# Mutating a minibinder against a CBS domain-containing protein

The target was a CBS domain-containing protein.

Target sequence: MATFVKDLLDRKGRDVVTVGPDVSIGEAAGTLHAHKIGAVVVTDADGVVLGIFTERDLVKAVAGQGAASLQQSVSVAMTKNVVRCQHNSTTDQLMEIMTGGRFRHVPVEENGRLAGIISIGDVVKARIGEIEAEAEHIKAYIAG

Starting binder sequence: MIKKIIKKYVKDQFDDFIDFLEDWIDFLKSEDGGDDDEEFVRFLKKNPKKMKKLEKELLKILE

This is the structural model for those sequences.
């Protein structure tokens, strides 16, 4: 039995921490710290995903240009090649996306706009539930 | 015939997920220094053992 992204969002909620493309790297870093998260989604005013800015992106910017990088726009340093998923994406598809790009988070897109975010923890929890349910069905079939 | 099909299904599903978990655990260990995500790593580490135990149980009853 497949678990869909829609089901995960129904359980975890759809709130996503975002920043605009013109905020500074320093301000985006502050947002990461304040929310105790490793990634923020960069969106325009209409909710279109423009990129993801991560702690790794921050480290790369500072390592490359020093403290001066903190004054630059987040859009300069963000990951622009974002793999998105949809409401009807499955946990298996998310596992492939996450492993392929080593993404801990995958934005959910609906009609070209940000609709939520799924973490690897969400996927693992859901997959465990799927496997445990199948195990119970198998046990019942064998016993029955 | 039916038990053989179910047995293969169990092995495929469990082994794929266990491999996914162990691959991520190995990747996260290789990213040491400043990425102190111990709670998440502990969460991941608990699950391969749980899944291996459940897989073994199911394969035993399918013998």
């Amino acid at each position: 039995m497949a678990t869909f992204v829609k089901d995960l969002l129904d359980r975890k909620g759809r709130d996503v921490v975002t920043v605009g493309p013109d905020v500074s790297i320093g301000e985006a870093a502050g947002t990461l710290h304040a929310h105790k998260i490793g990634a923020v989604v960069v969106t325009d005013a209409d909710g279109v995903v423009l990129g993801i800015f991560t702690e790794r992106d921050l480290v790369k910017a500072v390592a490359g240009q020093g403290a001066a990088s903190l004054q630059q726009s987040v859009s300069v340093a963000m990951t622009k090649n974002v793999v998105r998923c949809q409401h009807n994406s499955t946990t298996d598809q998310l596992m492939e996306i996450m492993t392929g790009g080593r993404f801990r988070h995958v934005p959910v897109e609906e009609n070209g706009r940000l609709a939520g975010i799924i973490s690897i923890g969400d996927v693992v929890k859901a997959r465990i539930g799927e496997i445990e349910a199948e195990a119970e069905h198998i046990k019942a079939y064998i016993a029955g | 015939m039916i038990k053989k099909i179910i047995k293969k299904y169990v092995k495929d599903q469990f082994d794929d997920f266990i491999d996914f978990l162990e691959d991520w655990i190995d990747f996260l260990k290789s990213e040491d220094g400043g990425d102190d995500d111990e709670e998440f790593v502990r969460f991941l580490k608990k699950n391969p053992k749980k899944m291996k135990k459940l897989e073994k149980e199911l394969l035993k009853i399918l013998e």

All structures and binding changes described here were computed rather than measured, and reflect how a structure prediction model judged each variant's interface.

## Along the target's terminal helix

The first design carried the binder mutations F14S and E57L, and computed binding went down sharply. F14 had rested against target I131, and E57 had formed a salt bridge with target K139. Serine offers little hydrophobic surface and leucine has no charge, so either could have been responsible. The model found no reliable placement for this binder.

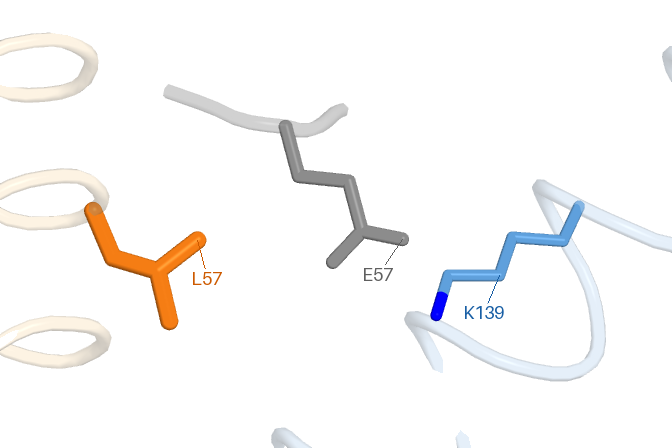
E57L near target K139, laid onto the parent's pose, with the old side chain gray, the new one orange and the target's residues blue. Throughout, dashed lines are the polar contacts of just the one model drawn; the text counts only contacts that most of the models share.

Q13E with F43S also came out far behind in the prediction. In the parent sequence, Q13 hydrogen-bonded to target R127 and F43 covered target V124. Losing the aromatic cover was a plausible cause, but the new pose was too uncertain to interpret.

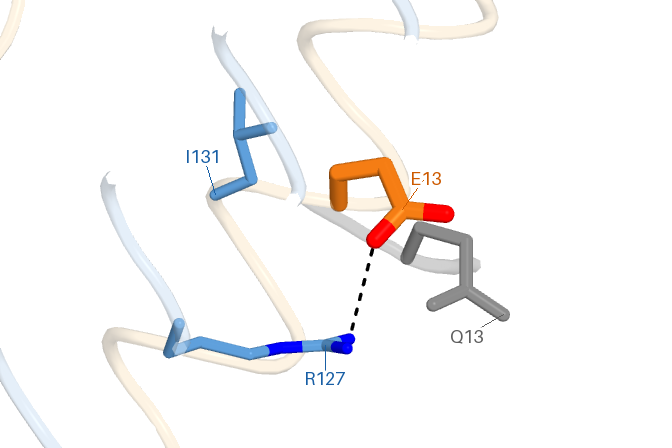
Q13E with target R127 and I131.

F14W and F17L together were expected to hurt badly. Tryptophan kept position 14 against target I131, while the smaller L17 retained target R127, I128 and I131 but no longer reached V124. The binder shifted, its I2 and I6 leaving target Y141 and its W24 losing a hydrogen bond to target T99. Both replacements were hydrophobic, which suggested that shape mattered here too.

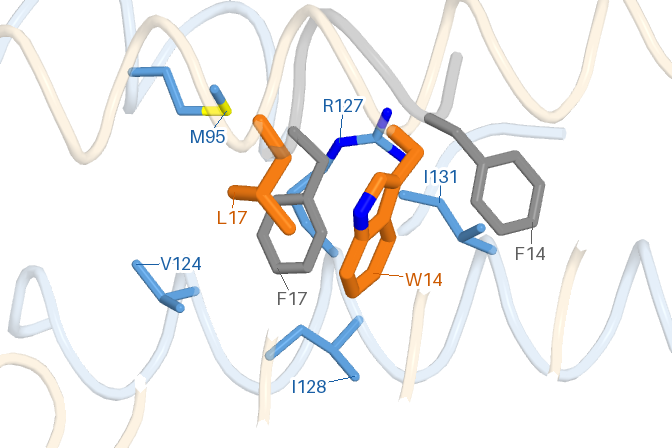
F17L and F14W with target M95, V124, R127, I128 and I131.

With Y9H and M51F, computed binding went up. Y9 had only grazed target E134 and I138, whereas H9 lay against E134 and hydrogen-bonded to it. M51 had touched target I131, and the broader F51 ring also reached target I128 and E132. The polar contact, the wider packing or both could have helped, and this design became the parent sequence.

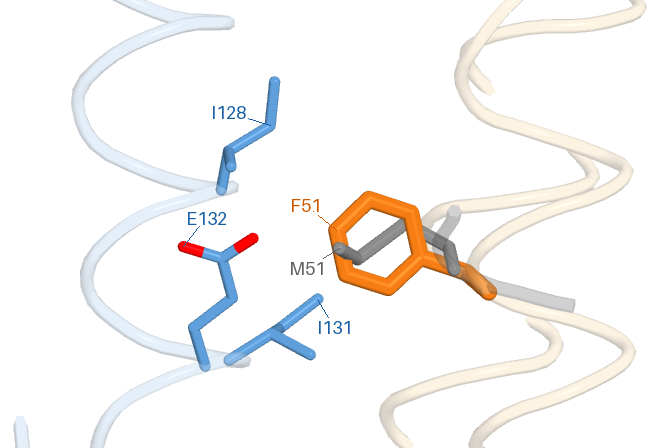
M51F with target I128, I131 and E132.

Adding M1S and Q13N put the next design ahead in the prediction. Binder position 1 had no lasting target contact before or after. At position 13, the shorter amide traded a hydrogen bond with target R127 for one with target E134, making it the likelier contributor, although it was not tested alone. Both mutations joined Y9H and M51F in the parent sequence.

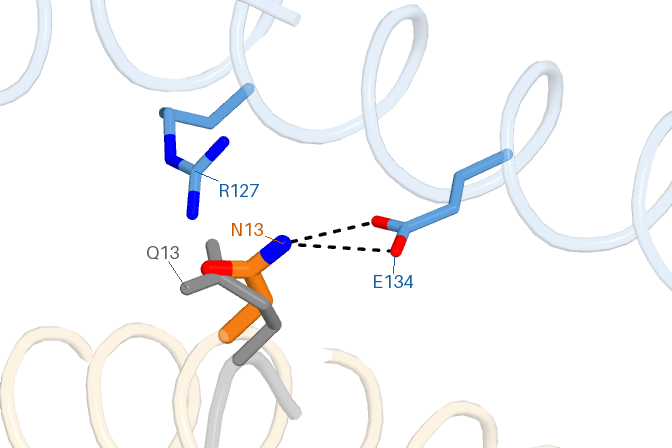
Q13N with target R127 and E134.

## The target's arginines and helical face

F27H with E63S was expected to hurt greatly. F27 had lain against target R102, while E63, at the binder's tip, had no stable partner on the target. A phenyl ring suits arginine's flat, charged group, and the smaller, more polar histidine may have replaced it poorly. No dependable pose emerged to confirm this.

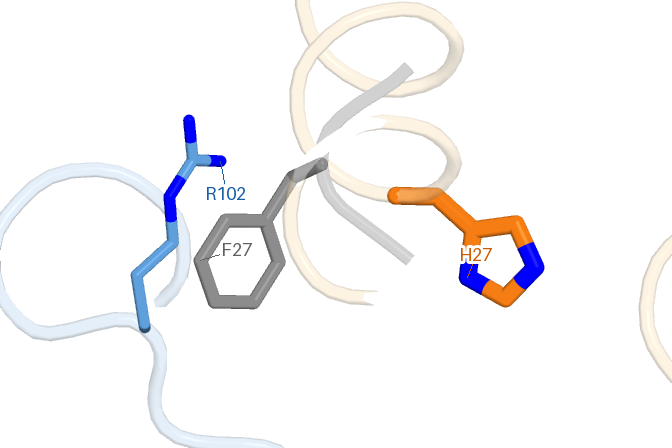
F27H beside target R102, laid onto the parent's pose.

Computed binding fell steeply with K4E and F14H. Binder position 4 stayed out of the interface, and H14 still met target I131. Elsewhere, binder I6, L44 and F51 lost their respective contacts with target Y141, V124 and E132, though other packing appeared. A polar ring was probably a poorer partner for isoleucine, but the charge reversal at position 4 could also have mattered.

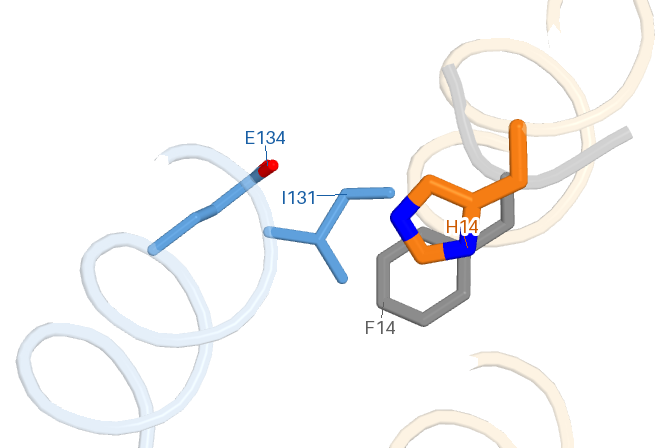
F14H with target I131 and E134.

The design with N13E and I61L came out far behind the parent sequence in the prediction. The hydrogen bond from N13 to target E134 gave way to neighboring negative charges. I61 had sat against target I142, whereas leucine only brushed target A135 and K139. Repulsion and looser packing were both possible causes.

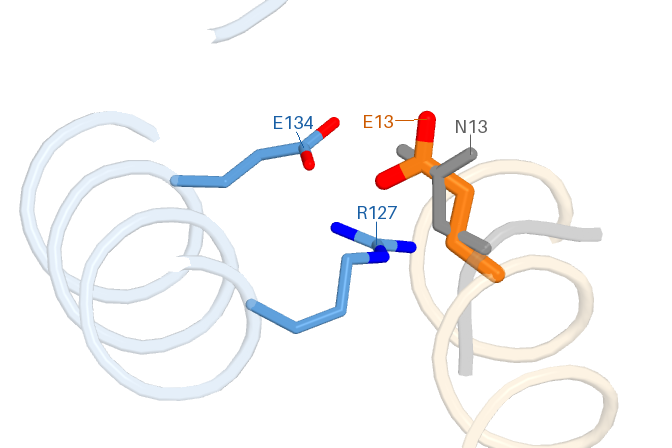
N13E with target R127 and E134.

Pairing N13E with L28I also sent computed binding far down. E13 formed a salt bridge with target R127 but lay near the like-charged target D92. Position 28 hardly reached target R104 with either side chain. Binder W24 lost packing against target T99, and binder L58 and L62 left target I138, losses that may have outweighed the new contacts.

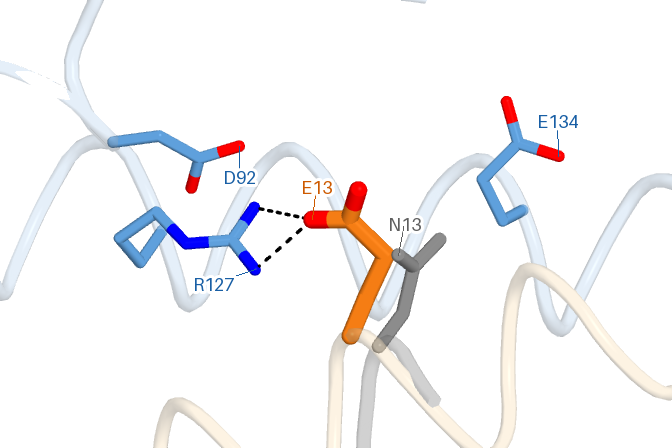
N13E with target D92, R127 and E134.

N13E with E31Q left computed binding about level, and the parent sequence was kept. E13 lay against target R127 and I131 and formed a salt bridge with the arginine, perhaps offsetting its closeness to target E134. Q31 skimmed target R56 and R104, where E31 had made no lasting contact. Glutamate at position 13 was thus tolerable in this combination, so its charge alone could not explain the preceding losses.

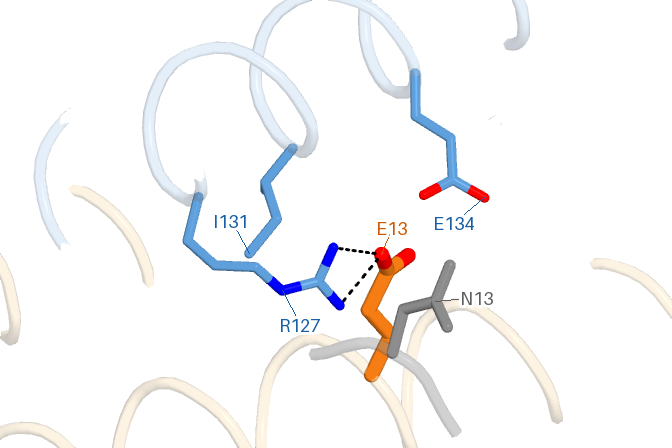
N13E with target R127, I131 and E134.

## Around target R56, R102 and R104

L28I and K46R were expected to hurt considerably. Position 28 still only grazed target R104, position 46 had no stable target contact either way, and binder E31 even gained a salt bridge with target R56. The contacts did not explain the drop.

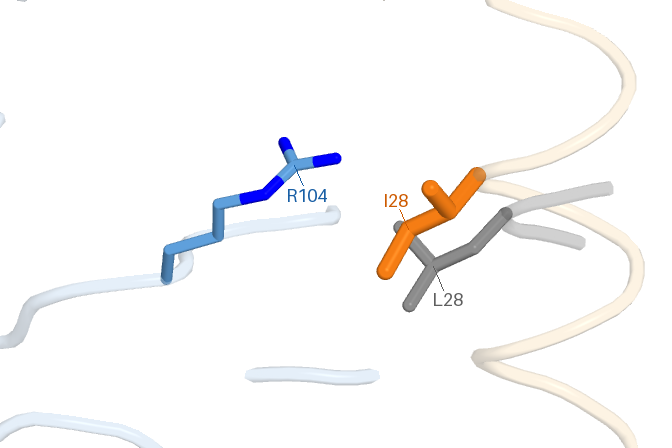
L28I beside target R104.

E31Q combined with K46R came out far behind in the prediction. Q31 settled against target R56, and R46 again found no target partner. Binder F43, F51 and L58 lost contact with target K125, E132 and I138, respectively. Both designs containing K46R had fared poorly, which hinted at an indirect cost without isolating it.

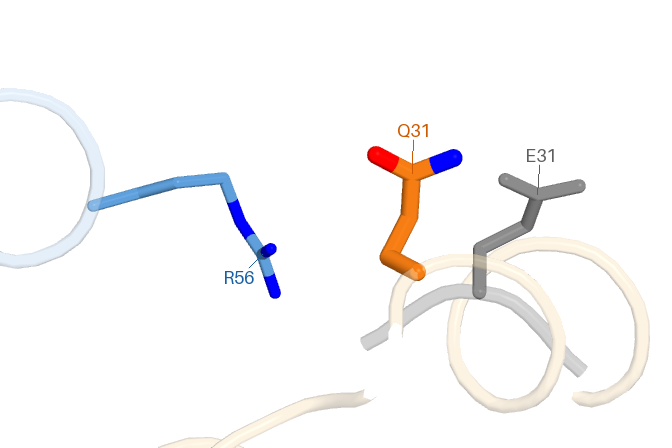
E31Q beside target R56.

Computed binding dropped heavily for F27H with I61L. The original residues had contacted target R102 and I142, respectively, so the design disturbed both ends of the interface. Its placement was too uncertain to show what replaced those contacts.

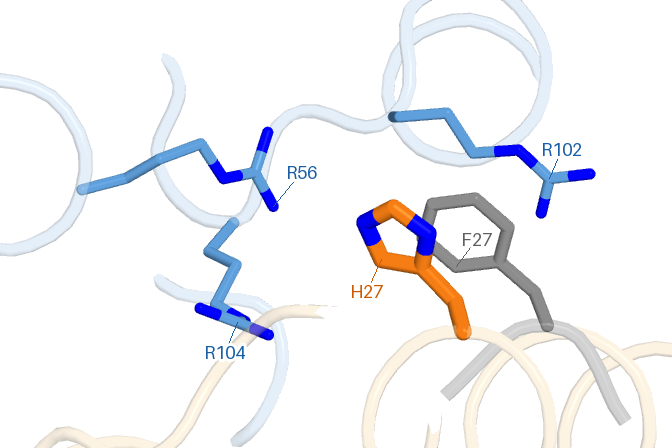
F27H with target R56, R102 and R104.

F27H with K53A was likewise expected to hurt severely, and again gave no trustworthy pose. K53 had made no persistent target contact, which pointed toward the loss of the phenyl ring against target R102.

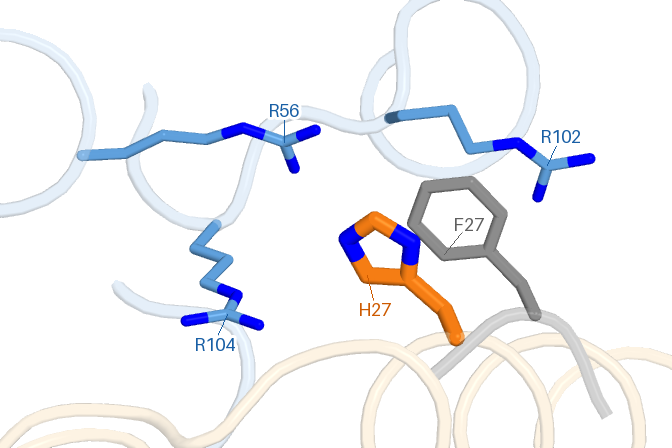
Target R56, R102 and R104 around the F27H mutation.

When F27H was paired with E31Q, the design fell far behind in the prediction and could not be placed reliably. E31 had no firm target contact in the parent sequence, and E31Q had been tolerated alongside N13E. The same result across different partner mutations strongly suggested that histidine could not stand in for F27 against target R102.

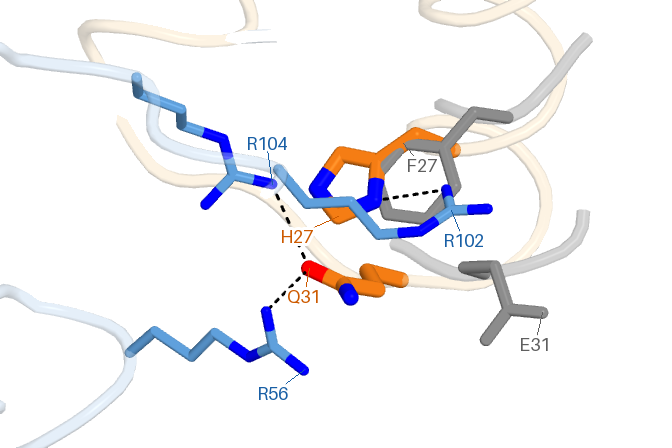
F27H and E31Q with target R56, R102 and R104.

## The hydrophobic center and charged rim

F17M and L54V brought computed binding down a long way. M17 kept target V124, R127 and I131 but exchanged I128 for M95. L54 had touched target A135, whereas the shorter valine had no steady partner, and binder F51 lost target E132. Reduced coverage of the target helix by either mutation was a reasonable explanation.

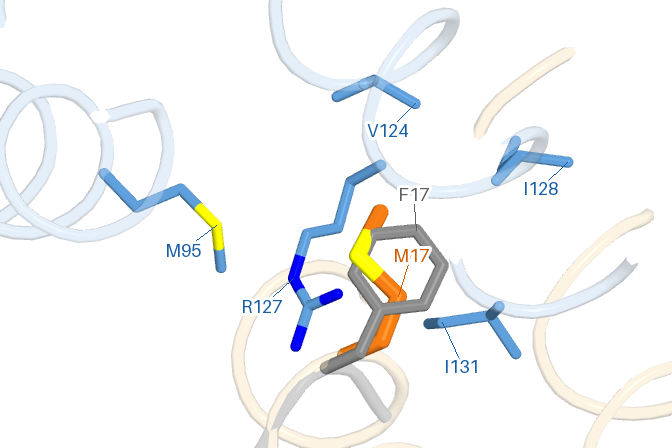
F17M with target M95, V124, R127, I128 and I131.

L28F with D37E was expected to hurt substantially. D37 had formed a salt bridge with target R104, which L28 lightly touched. Glutamate preserved the charge, but the larger side chains may have crowded this arginine. Without a reliable pose, that remained conjecture.

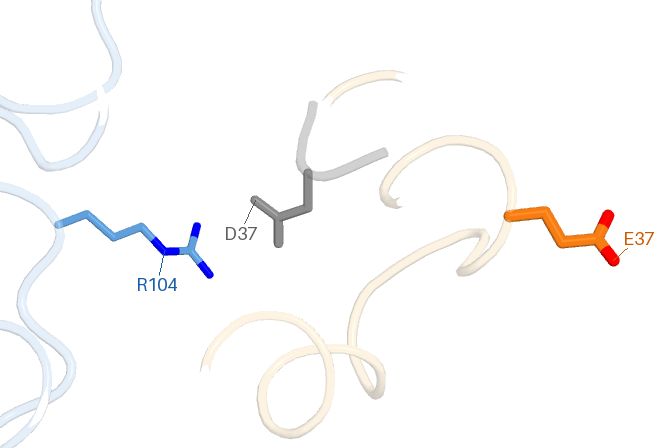
D37E near target R104, laid onto the parent's pose.

The prediction put V10W with D32L far behind, with no settled binding arrangement. V10 had just reached target I138, and D32, in the binder's loop, had brushed target R56. Tryptophan may have been too bulky, or leucine ill suited to a loop beside positive charges.

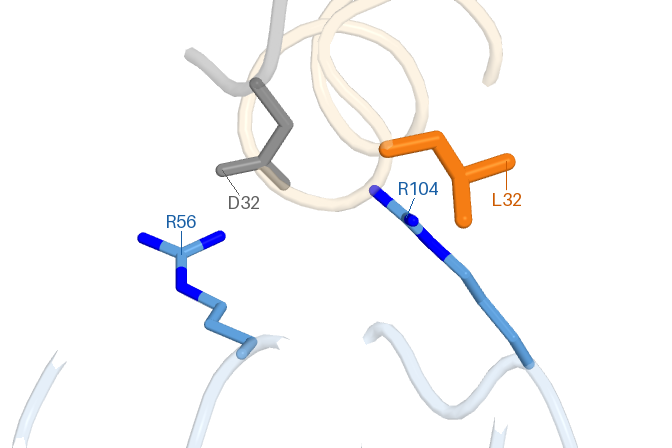
D32L near target R56 and R104, laid onto the parent's pose.

With E22Q and L28I, computed binding went down markedly. Position 22 stayed clear of the target, position 28 still skimmed target R104, and binder E31 gained salt bridges with target R56 and R104, so the contacts offered no explanation. Isoleucine branches near the backbone and favors helices less than leucine does, a possible cost in every design containing L28I.

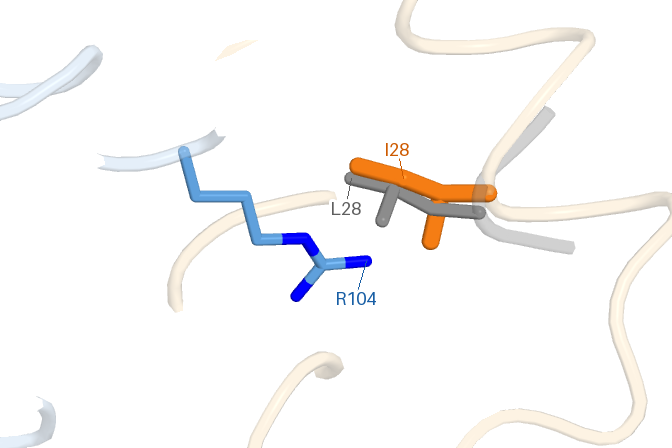
L28I with target R104.

## The interface as a whole

The best design carried M1S, Y9H, Q13N and M51F. It came out far ahead of the starting binder in the prediction, with a confidently modelled interface.

Final binder sequence: SIKKIIKKHVKDNFDDFIDFLEDWIDFLKSEDGGDDDEEFVRFLKKNPKKFKKLEKELLKILE

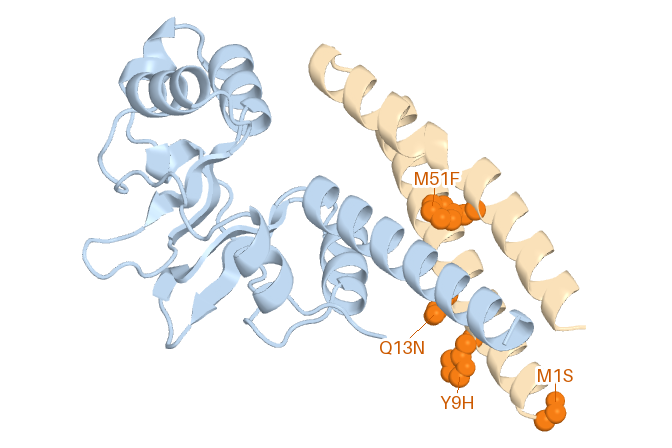
The final complex, with the target pale blue, the binder pale orange and the side chains that differ from the start as orange spheres.

The predictions favored an aromatic-rich binder face over target I120, V124, I128 and I131. Binder F14, F17, F20, F40, F43 and F51 supplied it, and I6, L54, L58, I61 and L62 continued the hydrophobic packing along target A135 to I142. At the other end, binder W24 spanned target M98, T99, R102, R104 and I120, while F27 lay against target R102.

Around this core, the favored design paired binder D23, D37, K50 and E57 with the opposite charges of target R102, R104, E132 and K139. It also placed a short neutral amide at position 13, facing target E134, and histidine at position 9, although that histidine's hydrogen bond was not among the final contacts.

The predictions argued most consistently against histidine at binder position 27, isoleucine at 28, and replacing phenylalanine at 14 or 17. Even mild-looking mutations such as K46R, D37E and I61L appeared only in designs with much lower computed binding, though none was tested alone. Extra salt bridges at the rim were not enough to put a design ahead.